Client: The target is an Opitutaceae protein annotated as polyketide cyclase / dehydrase and lipid transport: MQTRLLTLTLAAPRATAFNFLADIENLPAWTGGLCEWVELHREGWWAYTALGELAVETKVDDIAGVIDLSLRHVSGWSLVIPLRVRSDGEGGALVHAACRQTAGLTDEHYERLFEALLTGLRELPAQLHPELAVA

The starting nanobody, numbered sequentially, is: QVQLVESGGGLVQAGGSLRLSCGASGTSSKLFEMGWYRQASGKQRELVASISSGGFANYADSVKGRFTISRDNAKNTVYLQMNSLKPEDTAVYYCKAIFLAGRRRSEYWGQGTQVTVSS

Predicted complex (target, then binder):
């Protein structure tokens, strides 16, 4: 059982980064291709991912900068990705994520999950500041 | 039309092995997730194993270490290798497939194949 931490700094303001990551509809944009799309059903949000069809929940606290993303598969396993977003002190944001291996994930599949999330999070600066990048 | 064709069921003694197959045909939609469910007489249908588009396999606790799910993307087929079979594995086994066309989800079930494990 592994837990790996991801940390990155964004030029985007904290509020921009937090609101982007807290919105379940943005899951495909920052999960490195793991999530293809999400859909709101009567019983809640669902994500269509390389891991399968997953029920999605978030627990957010904007003041504390907390986004706890939970994904659950029908077979009973779940994945929790705690995200923390805070100011970097220079008008940008610092994002921490924990990627925890559950009992249902092999080491090989966990590596693929972690690499995808790392790739997706590394692309956030371009997604959040397209007009600043053009300048 | 989408067709799921199951094979490989039958009668086997406890401790034996069987291999189930489920081939999907009749669609250009993306095969998203396939799995095997089983229903014993008088019980609810339960998930046995599933395999996602990314190759992630999931198993019910009762079959972990004995059953292996796999897929052959070239043949659009999923397999369930069942080893160390027990009488409590006796059930009708159903193949289920989820297809995506863009955001449109479609779900199909096979006709079922009987697996009987004698002591």
């Amino acid at each position: 059982m592994q837990t790996r931490l991801l940390t990155l700094t964004l030029a985007a303001p904290r509020a921009t980064a937090f609101n982007f990551l807290a919105d379940i509809e943005n899951l495909p944009a920052w999960t490195g291709g793991l999530c293809e799309w999400v859909e709101l059903h009567r019983e809640g949000w669902w994500a269509y991912t390389a891991l399968g069809e997953l029920a999605v929940e978030t627990k957010v606290d904007d003041i504390a900068g907390v986004i706890d993303l939970s994904l659950r598969h029908v077979s009973g396993w779940s994945l929790v990705i705690p995200l923390r977003v805070r100011s970097d002190g220079e008008g940008g944001a610092l994002v921490h994520a924990a990627c925890r291996q559950t009992a249902g994930l092999t080491d090989e599949h966990y590596e693929r999950l972690f690499e995808a999330l790392l790739t997706g999070l590394r692309e956030l600066p371009a997604q959040l500041h397209p007009e600043l990048a053009v300048a | 039309q989408v067709q799921l064709v199951e094979s490989g069921g039958g009668l086997v003694q406890a401790g034996g092995s069987l291999r189930l197959s489920c081939g999907a045909s009749g669609t250009s939609s993306k095969l998203f997730e396939m799995g095997w469910y089983r229903q014993a007489s008088g019980k609810q249908r339960e998930l046995v194993a599933s395999i996602s588009s990314g190759g992630f396999a999931n198993y019910a606790d009762s079959v972990k270490g004995r059953f292996t799910i796999s897929r052959d993307n070239a043949k659009n087929t999923v397999y369930l290798q069942m080893n160390s079979l027990k009488p409590e594995d006796t059930a009708v086994y159903y193949c289920k497939a989820i297809f995506l066309a863009g955001r449109r989800r479609s779900e199909y079930w096979g006709q079922g194949t009987q697996v009987t494990v004698s002591s």

Consultant: All the structures and binding outcomes here come from prediction rather than measurement.

Client: True or false: the G102I mutant and the starting design bind about equally?

Consultant: False; the mutant is predicted to bind worse. G102, in the binder's CDR3, only grazes the target's W37, and isoleucine finds no lasting contact. The loop may need glycine's flexibility. The starting design remains our template.

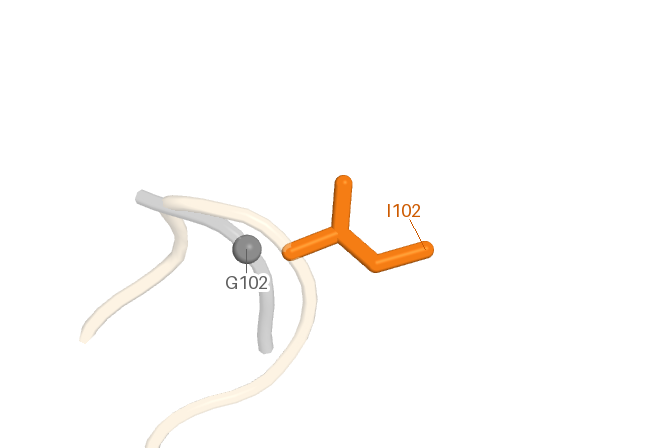
G102I, with no target residue near enough to draw; close-ups show old side chains in gray, new ones in orange and target residues in blue. These views use one predicted model apiece and draw its polar contacts as dashes; the discussion ignores those that don't recur across predictions.

Client: Explain what G54E in CDR2 does to binding.

Consultant: It leaves predicted binding about unchanged. The glycine's backbone hydrogen-bonds to the target's A50 backbone and R112. Glutamate gives up those bonds and rests against A50, displacing the binder's F56 from it. The changes may cancel out, and the template stays.

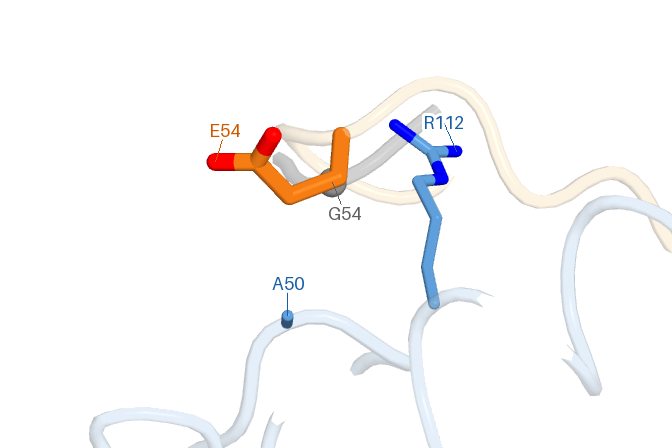
G54E with target residues A50 and R112.

Client: Is the F32I mutant a stronger binder?

Consultant: Yes, it is predicted to be stronger. In CDR1, F32 lies against the target's Y48, T49, G52 and E53. Isoleucine keeps only Y48 and G52, but the binder's K30 now packs against target E36, and its E33 against target G52 and H73. A smaller hydrophobic side chain seems to let its neighbors settle closer. This becomes the template.

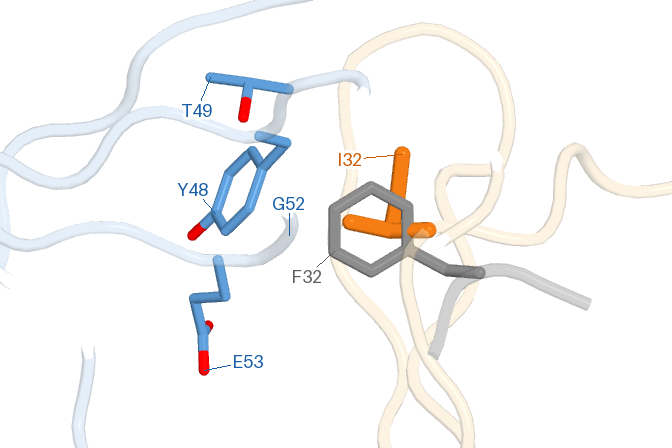
F32I with target residues Y48, T49, G52 and E53.

Client: What does S52T do to affinity?

Consultant: It lowers predicted affinity. This CDR2 serine hydrogen-bonds to the target's A50 backbone and touches L51. Threonine keeps both and adds G52, so the contacts don't explain the loss, though its extra methyl may crowd the spot. We keep serine.

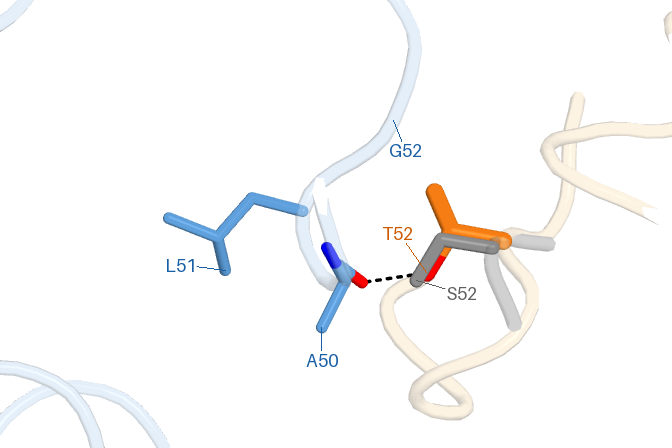
S52T with target residues A50, L51 and G52.

Client: Suppose I claim that combining K30Q, E33R and F56L leaves binding about the same. True or false?

Consultant: False; predicted binding is far worse, with no reliable docking. In the template, K30 forms a salt bridge with target E36, E33 hydrogen-bonds to target H73 and the E53 backbone, and F56 nestles among target A50, L51, H109 and R112. With all three replaced, no one mutation can be blamed, and none is kept.

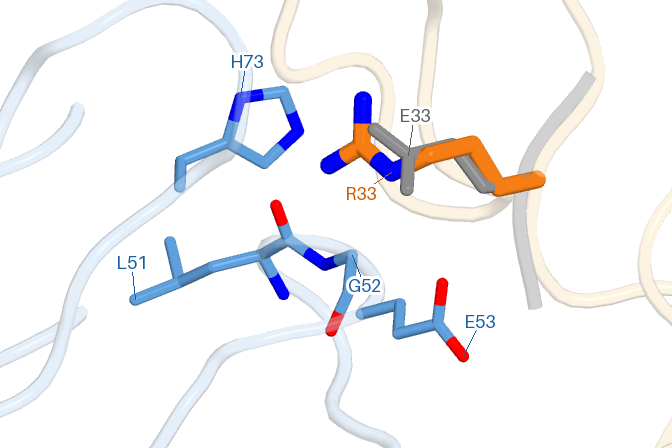
E33R with target residues L51, G52, E53 and H73, the mutant overlaid on the template's pose.

Client: Explain the effect of E33T.

Consultant: It severely impairs predicted binding, leaving no trustworthy pose. Threonine is neutral and shorter than glutamate, so it probably cannot span the target's H73 and E53 backbone. E33 stays.

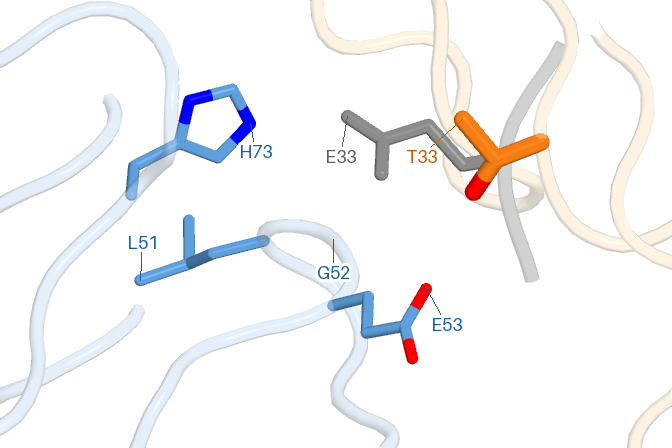
E33T with target residues L51, G52, E53 and H73.

Client: Is the mutant with I32T, G55K and F56V stronger?

Consultant: No, it is predicted to be far weaker, and its placement is uncertain. G55 has no stable contact to lose, but I32 covers the target's Y48 and G52, and F56 the patch around L51 and H109. Shrinking both hydrophobic side chains could be costly, as could lysine in a tight loop. We discard the set.

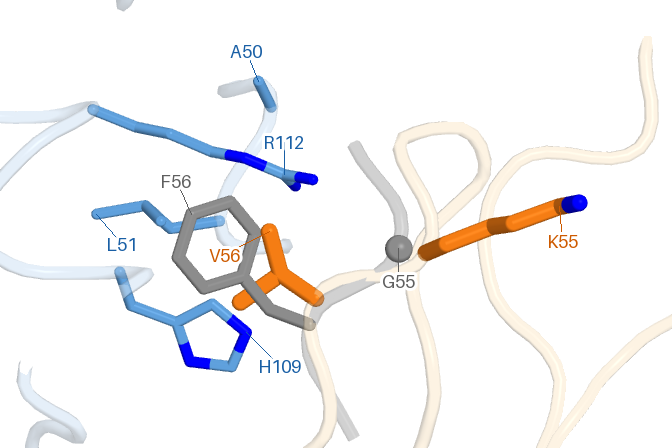
F56V and G55K with target residues A50, L51, H109 and R112.

Client: What does E33R alone do to affinity?

Consultant: It lowers predicted affinity sharply, again without a dependable pose. Arginine is longer, positive and a hydrogen-bond donor, where glutamate is an acceptor for the target's H73 and E53 backbone. This mutation could by itself account for the earlier triple's result, and we drop it.

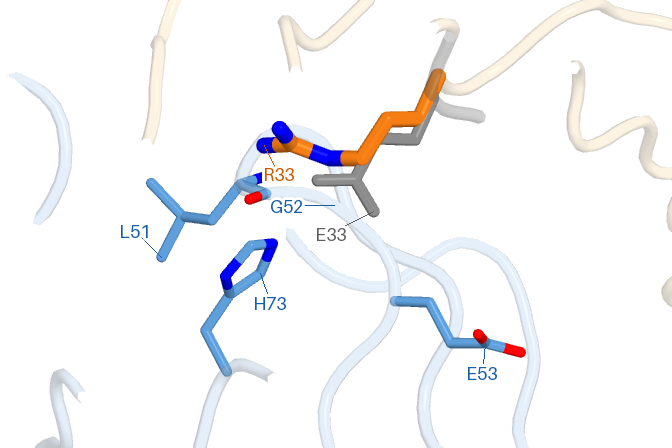
E33R with target residues L51, G52, E53 and H73, the mutant superimposed on the template's pose.

Client: True or false: R105P and the template bind about equally?

Consultant: False; the mutant is predicted to bind better. R105 in CDR3 lies against the target's Y48 and forms a salt bridge with E53. Proline loses the bridge but packs against E39 and Y48. The binder's I98 takes over from L100 on Y48, and its R103 backbone hydrogen-bonds to target W37. Proline may stiffen the loop in a shape that suits this aromatic surface. It joins the template.

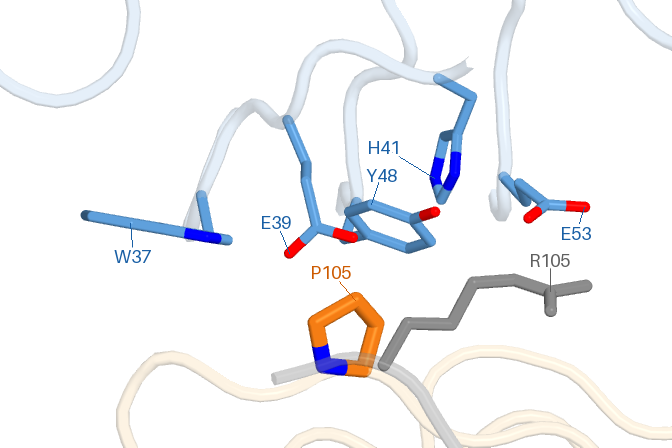
R105P with target residues W37, E39, H41, Y48 and E53.

Client: Explain what E33Q does.

Consultant: It greatly impairs predicted binding, and no convincing pose emerges. Glutamine has nearly glutamate's shape, so reach alone seems insufficient. The target's H73 and E53 backbone apparently favor a charged carboxylate, which we retain.

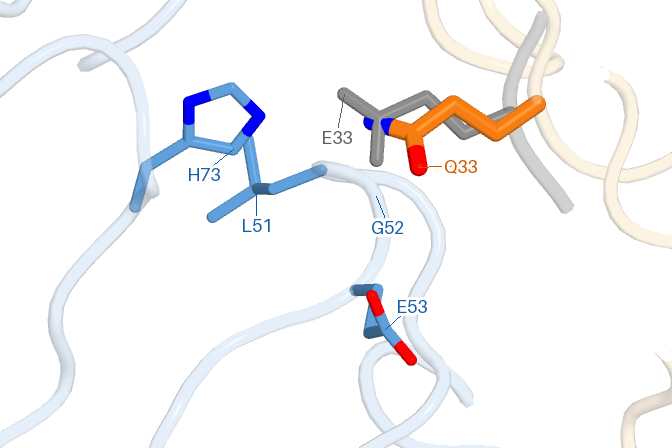
E33Q with target residues L51, G52, E53 and H73, the mutant placed on the template's pose.

Client: Is the I98Y mutant stronger?

Consultant: No, it is predicted to be much weaker. I98 in CDR3 sits against the target's Y48 and E53. Tyrosine still touches E53 and adds a hydrogen bond to it, but loses Y48. Compact hydrophobic packing on that ring seems worth more, so isoleucine stays.

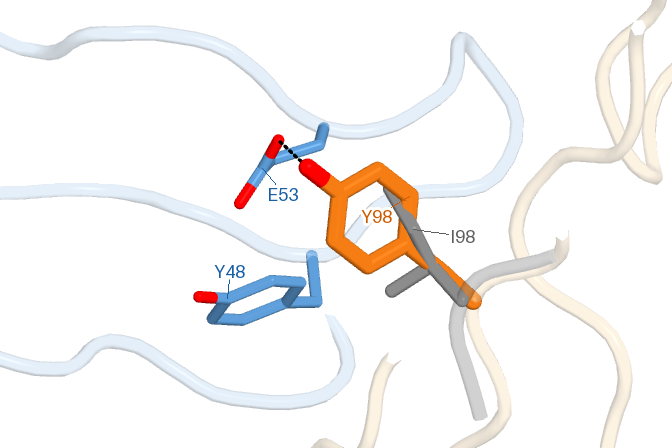
I98Y with target residues Y48 and E53.

Client: What do G54D, N58Q and R104G together do to affinity?

Consultant: They raise predicted affinity. D54 preserves glycine's backbone bonds to the target's A50 and R112, and adds a salt bridge to R112, a backbone bond to H109 and packing against all three. Q58, also in CDR2, still touches target H73 and S75, but lies against W77 and moves its hydrogen bond from there to S75. R104 has no steady contact, and glycine merely brushes target W37.

Elsewhere, the binder's S50 gains a hydrogen bond to target H73 and F56 reaches W77, while R103 lets go of W37. E33 packs less against H73 and sits near the like-charged target E53. The credit can't be divided, and all three mutations enter the template.

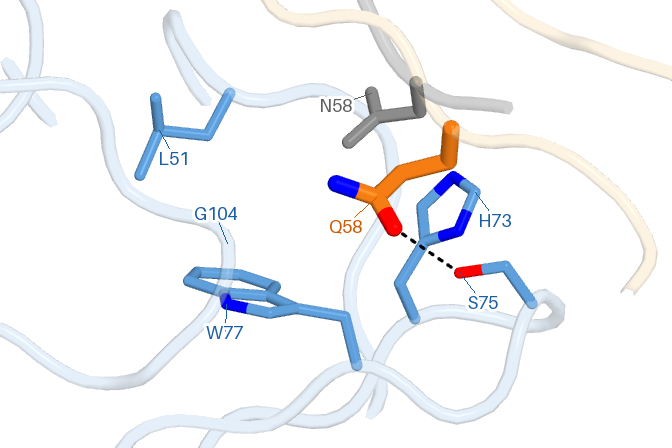
N58Q with target residues L51, H73, S75, W77 and G104.

Client: True or false: E33V binds about as well as this template?

Consultant: False; it is predicted to bind worse. Valine removes the like-charge pairing with the target's E53, but also the hydrogen bonds to H73 and the E53 backbone, and it only skims G52 and E53. Those bonds appear to outweigh any repulsion, so E33 stays.

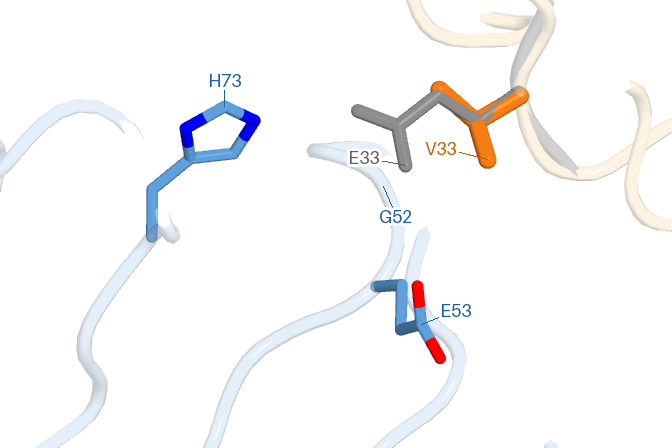
E33V with target residues G52, E53 and H73.

Client: Explain the effect of S50R in CDR2.

Consultant: It impairs predicted binding. Like serine, arginine hydrogen-bonds to the target's H73, and it also packs there and bonds to the L51 backbone. But the binder's E33 loses its packing on G52, and Q58 its packing on H73. The long side chain probably crowds its neighbors, and we keep serine.

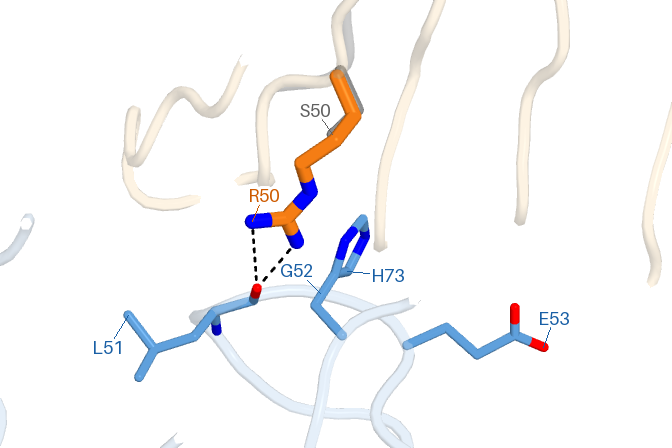
S50R with target residues L51, G52, E53 and H73.

Client: Is the mutant with E33L, F56S and K96E stronger?

Consultant: No, it is predicted to be far weaker, with no credible pose. Leucine cannot make E33's hydrogen bonds. Serine lacks the ring that F56 now sets among the target's L51, W77, G104, L105 and H109. K96E puts a negative charge in CDR3 where lysine grazes target E53. Any of these could contribute, and the template stands.

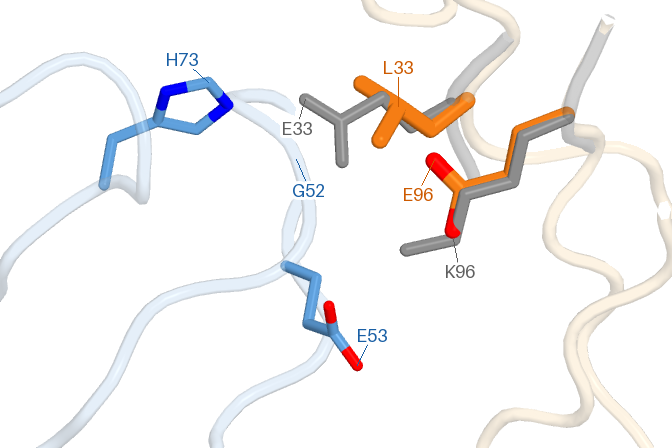
E33L and K96E with target residues G52, E53 and H73, the mutant laid over the template's pose.

Client: What do K30S, S53Y and L100I do to affinity?

Consultant: They lower predicted affinity a great deal, and the binder shifts position. Position 30 loses its salt bridge to target E36. Position 53 in CDR2 moves from grazing target T49 and A50 to grazing D68 and R84, and position 100 leaves E36 and W37 for the target's H96. The binder's D54 also loses its backbone bond to A50. These new contacts probably reflect displacement, whose cause isn't isolated. We keep none of the mutations.

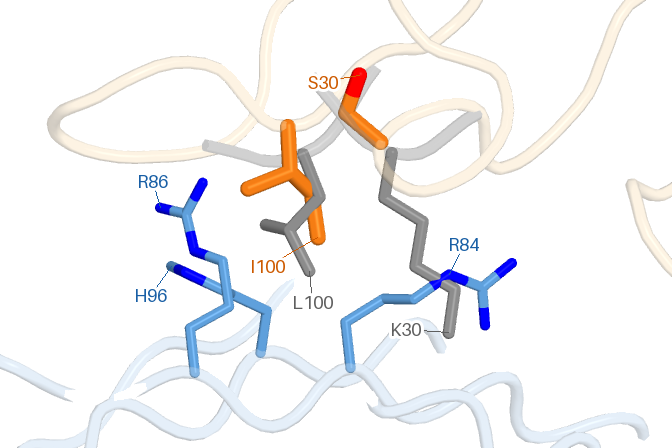
L100I and K30S with target residues R84, R86 and H96, the old binder overlaid on the new pose.

Client: True or false: D54S and the template bind about equally?

Consultant: True, they are predicted to bind about equally. Serine gives up the salt bridge to the target's R112, yet still hydrogen-bonds to A50, H109 and R112. Given that G54E also changes little, a negative charge here seems dispensable. The template keeps D54.

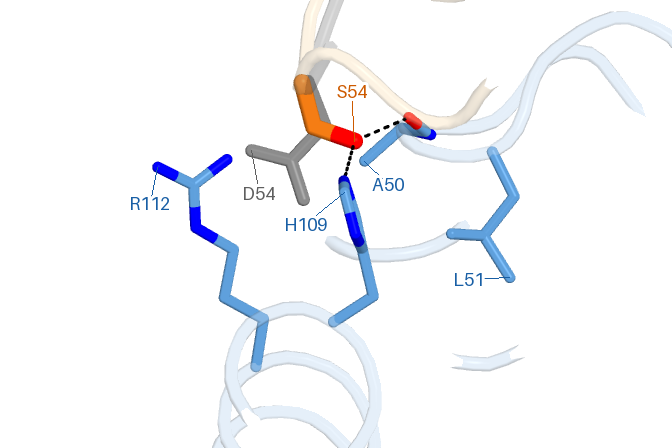
D54S with target residues A50, L51, H109 and R112.

Client: Explain what S50P, Y59L and L100G do together.

Consultant: They strongly impair predicted binding. Proline touches the target's H73 but lacks serine's hydrogen bond. Leucine loses the faint contact of CDR2's Y59 with target S75. Glycine gives up L100's packing on target E36 and W37, only brushing the latter. The binder's I32 gains W37, but D54 loses its hold on H109. Lost contacts and altered backbone shape may both matter, and the template stays.

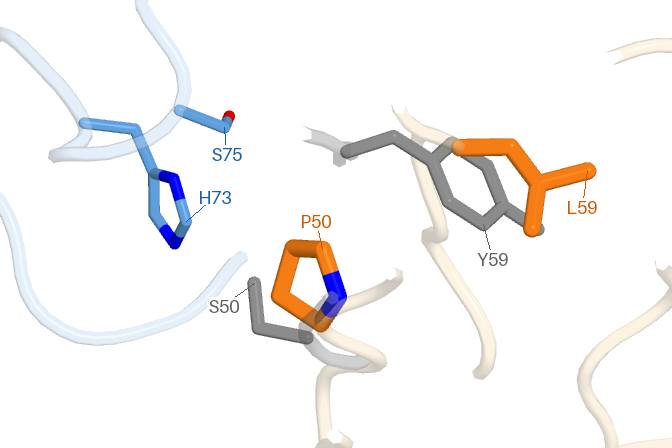
S50P and Y59L with target residues H73 and S75.

Client: Which design comes out best?

Consultant: The template carrying F32I, G54D, N58Q, R104G and R105P. It has a confidently modelled interface and is predicted to bind far better than the start: QVQLVESGGGLVQAGGSLRLSCGASGTSSKLIEMGWYRQASGKQRELVASISSDGFAQYADSVKGRFTISRDNAKNTVYLQMNSLKPEDTAVYYCKAIFLAGRGPSEYWGQGTQVTVSS

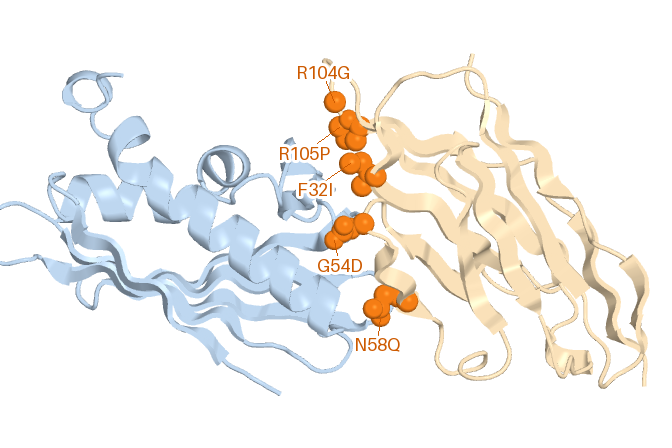
The final complex, with the target in pale blue, the binder in pale orange and side chains that differ from the start as orange spheres.

Client: What does this target want from a binder?

Consultant: The clearest preference in the predictions is glutamate at binder position 33, hydrogen-bonding to the target's H73 and E53 backbone. Every replacement tried does worse, even glutamine. Around the target's Y48, they favor compact nonpolar side chains: isoleucine at 32 and 98, and proline at 105.

In CDR2 they favor small serines at 50 and 52, while 54 tolerates some variety beside the target's A50 and R112. The best design also sets binder F56 and Q58 against the target's W77, K30 and L100 against E36, and framework L47 against V74 and S75, though none of these is tested alone.

The predictions argue against extra bulk at 50, 52, 98 or 102, and against chasing a new hydrogen bond at the expense of existing packing.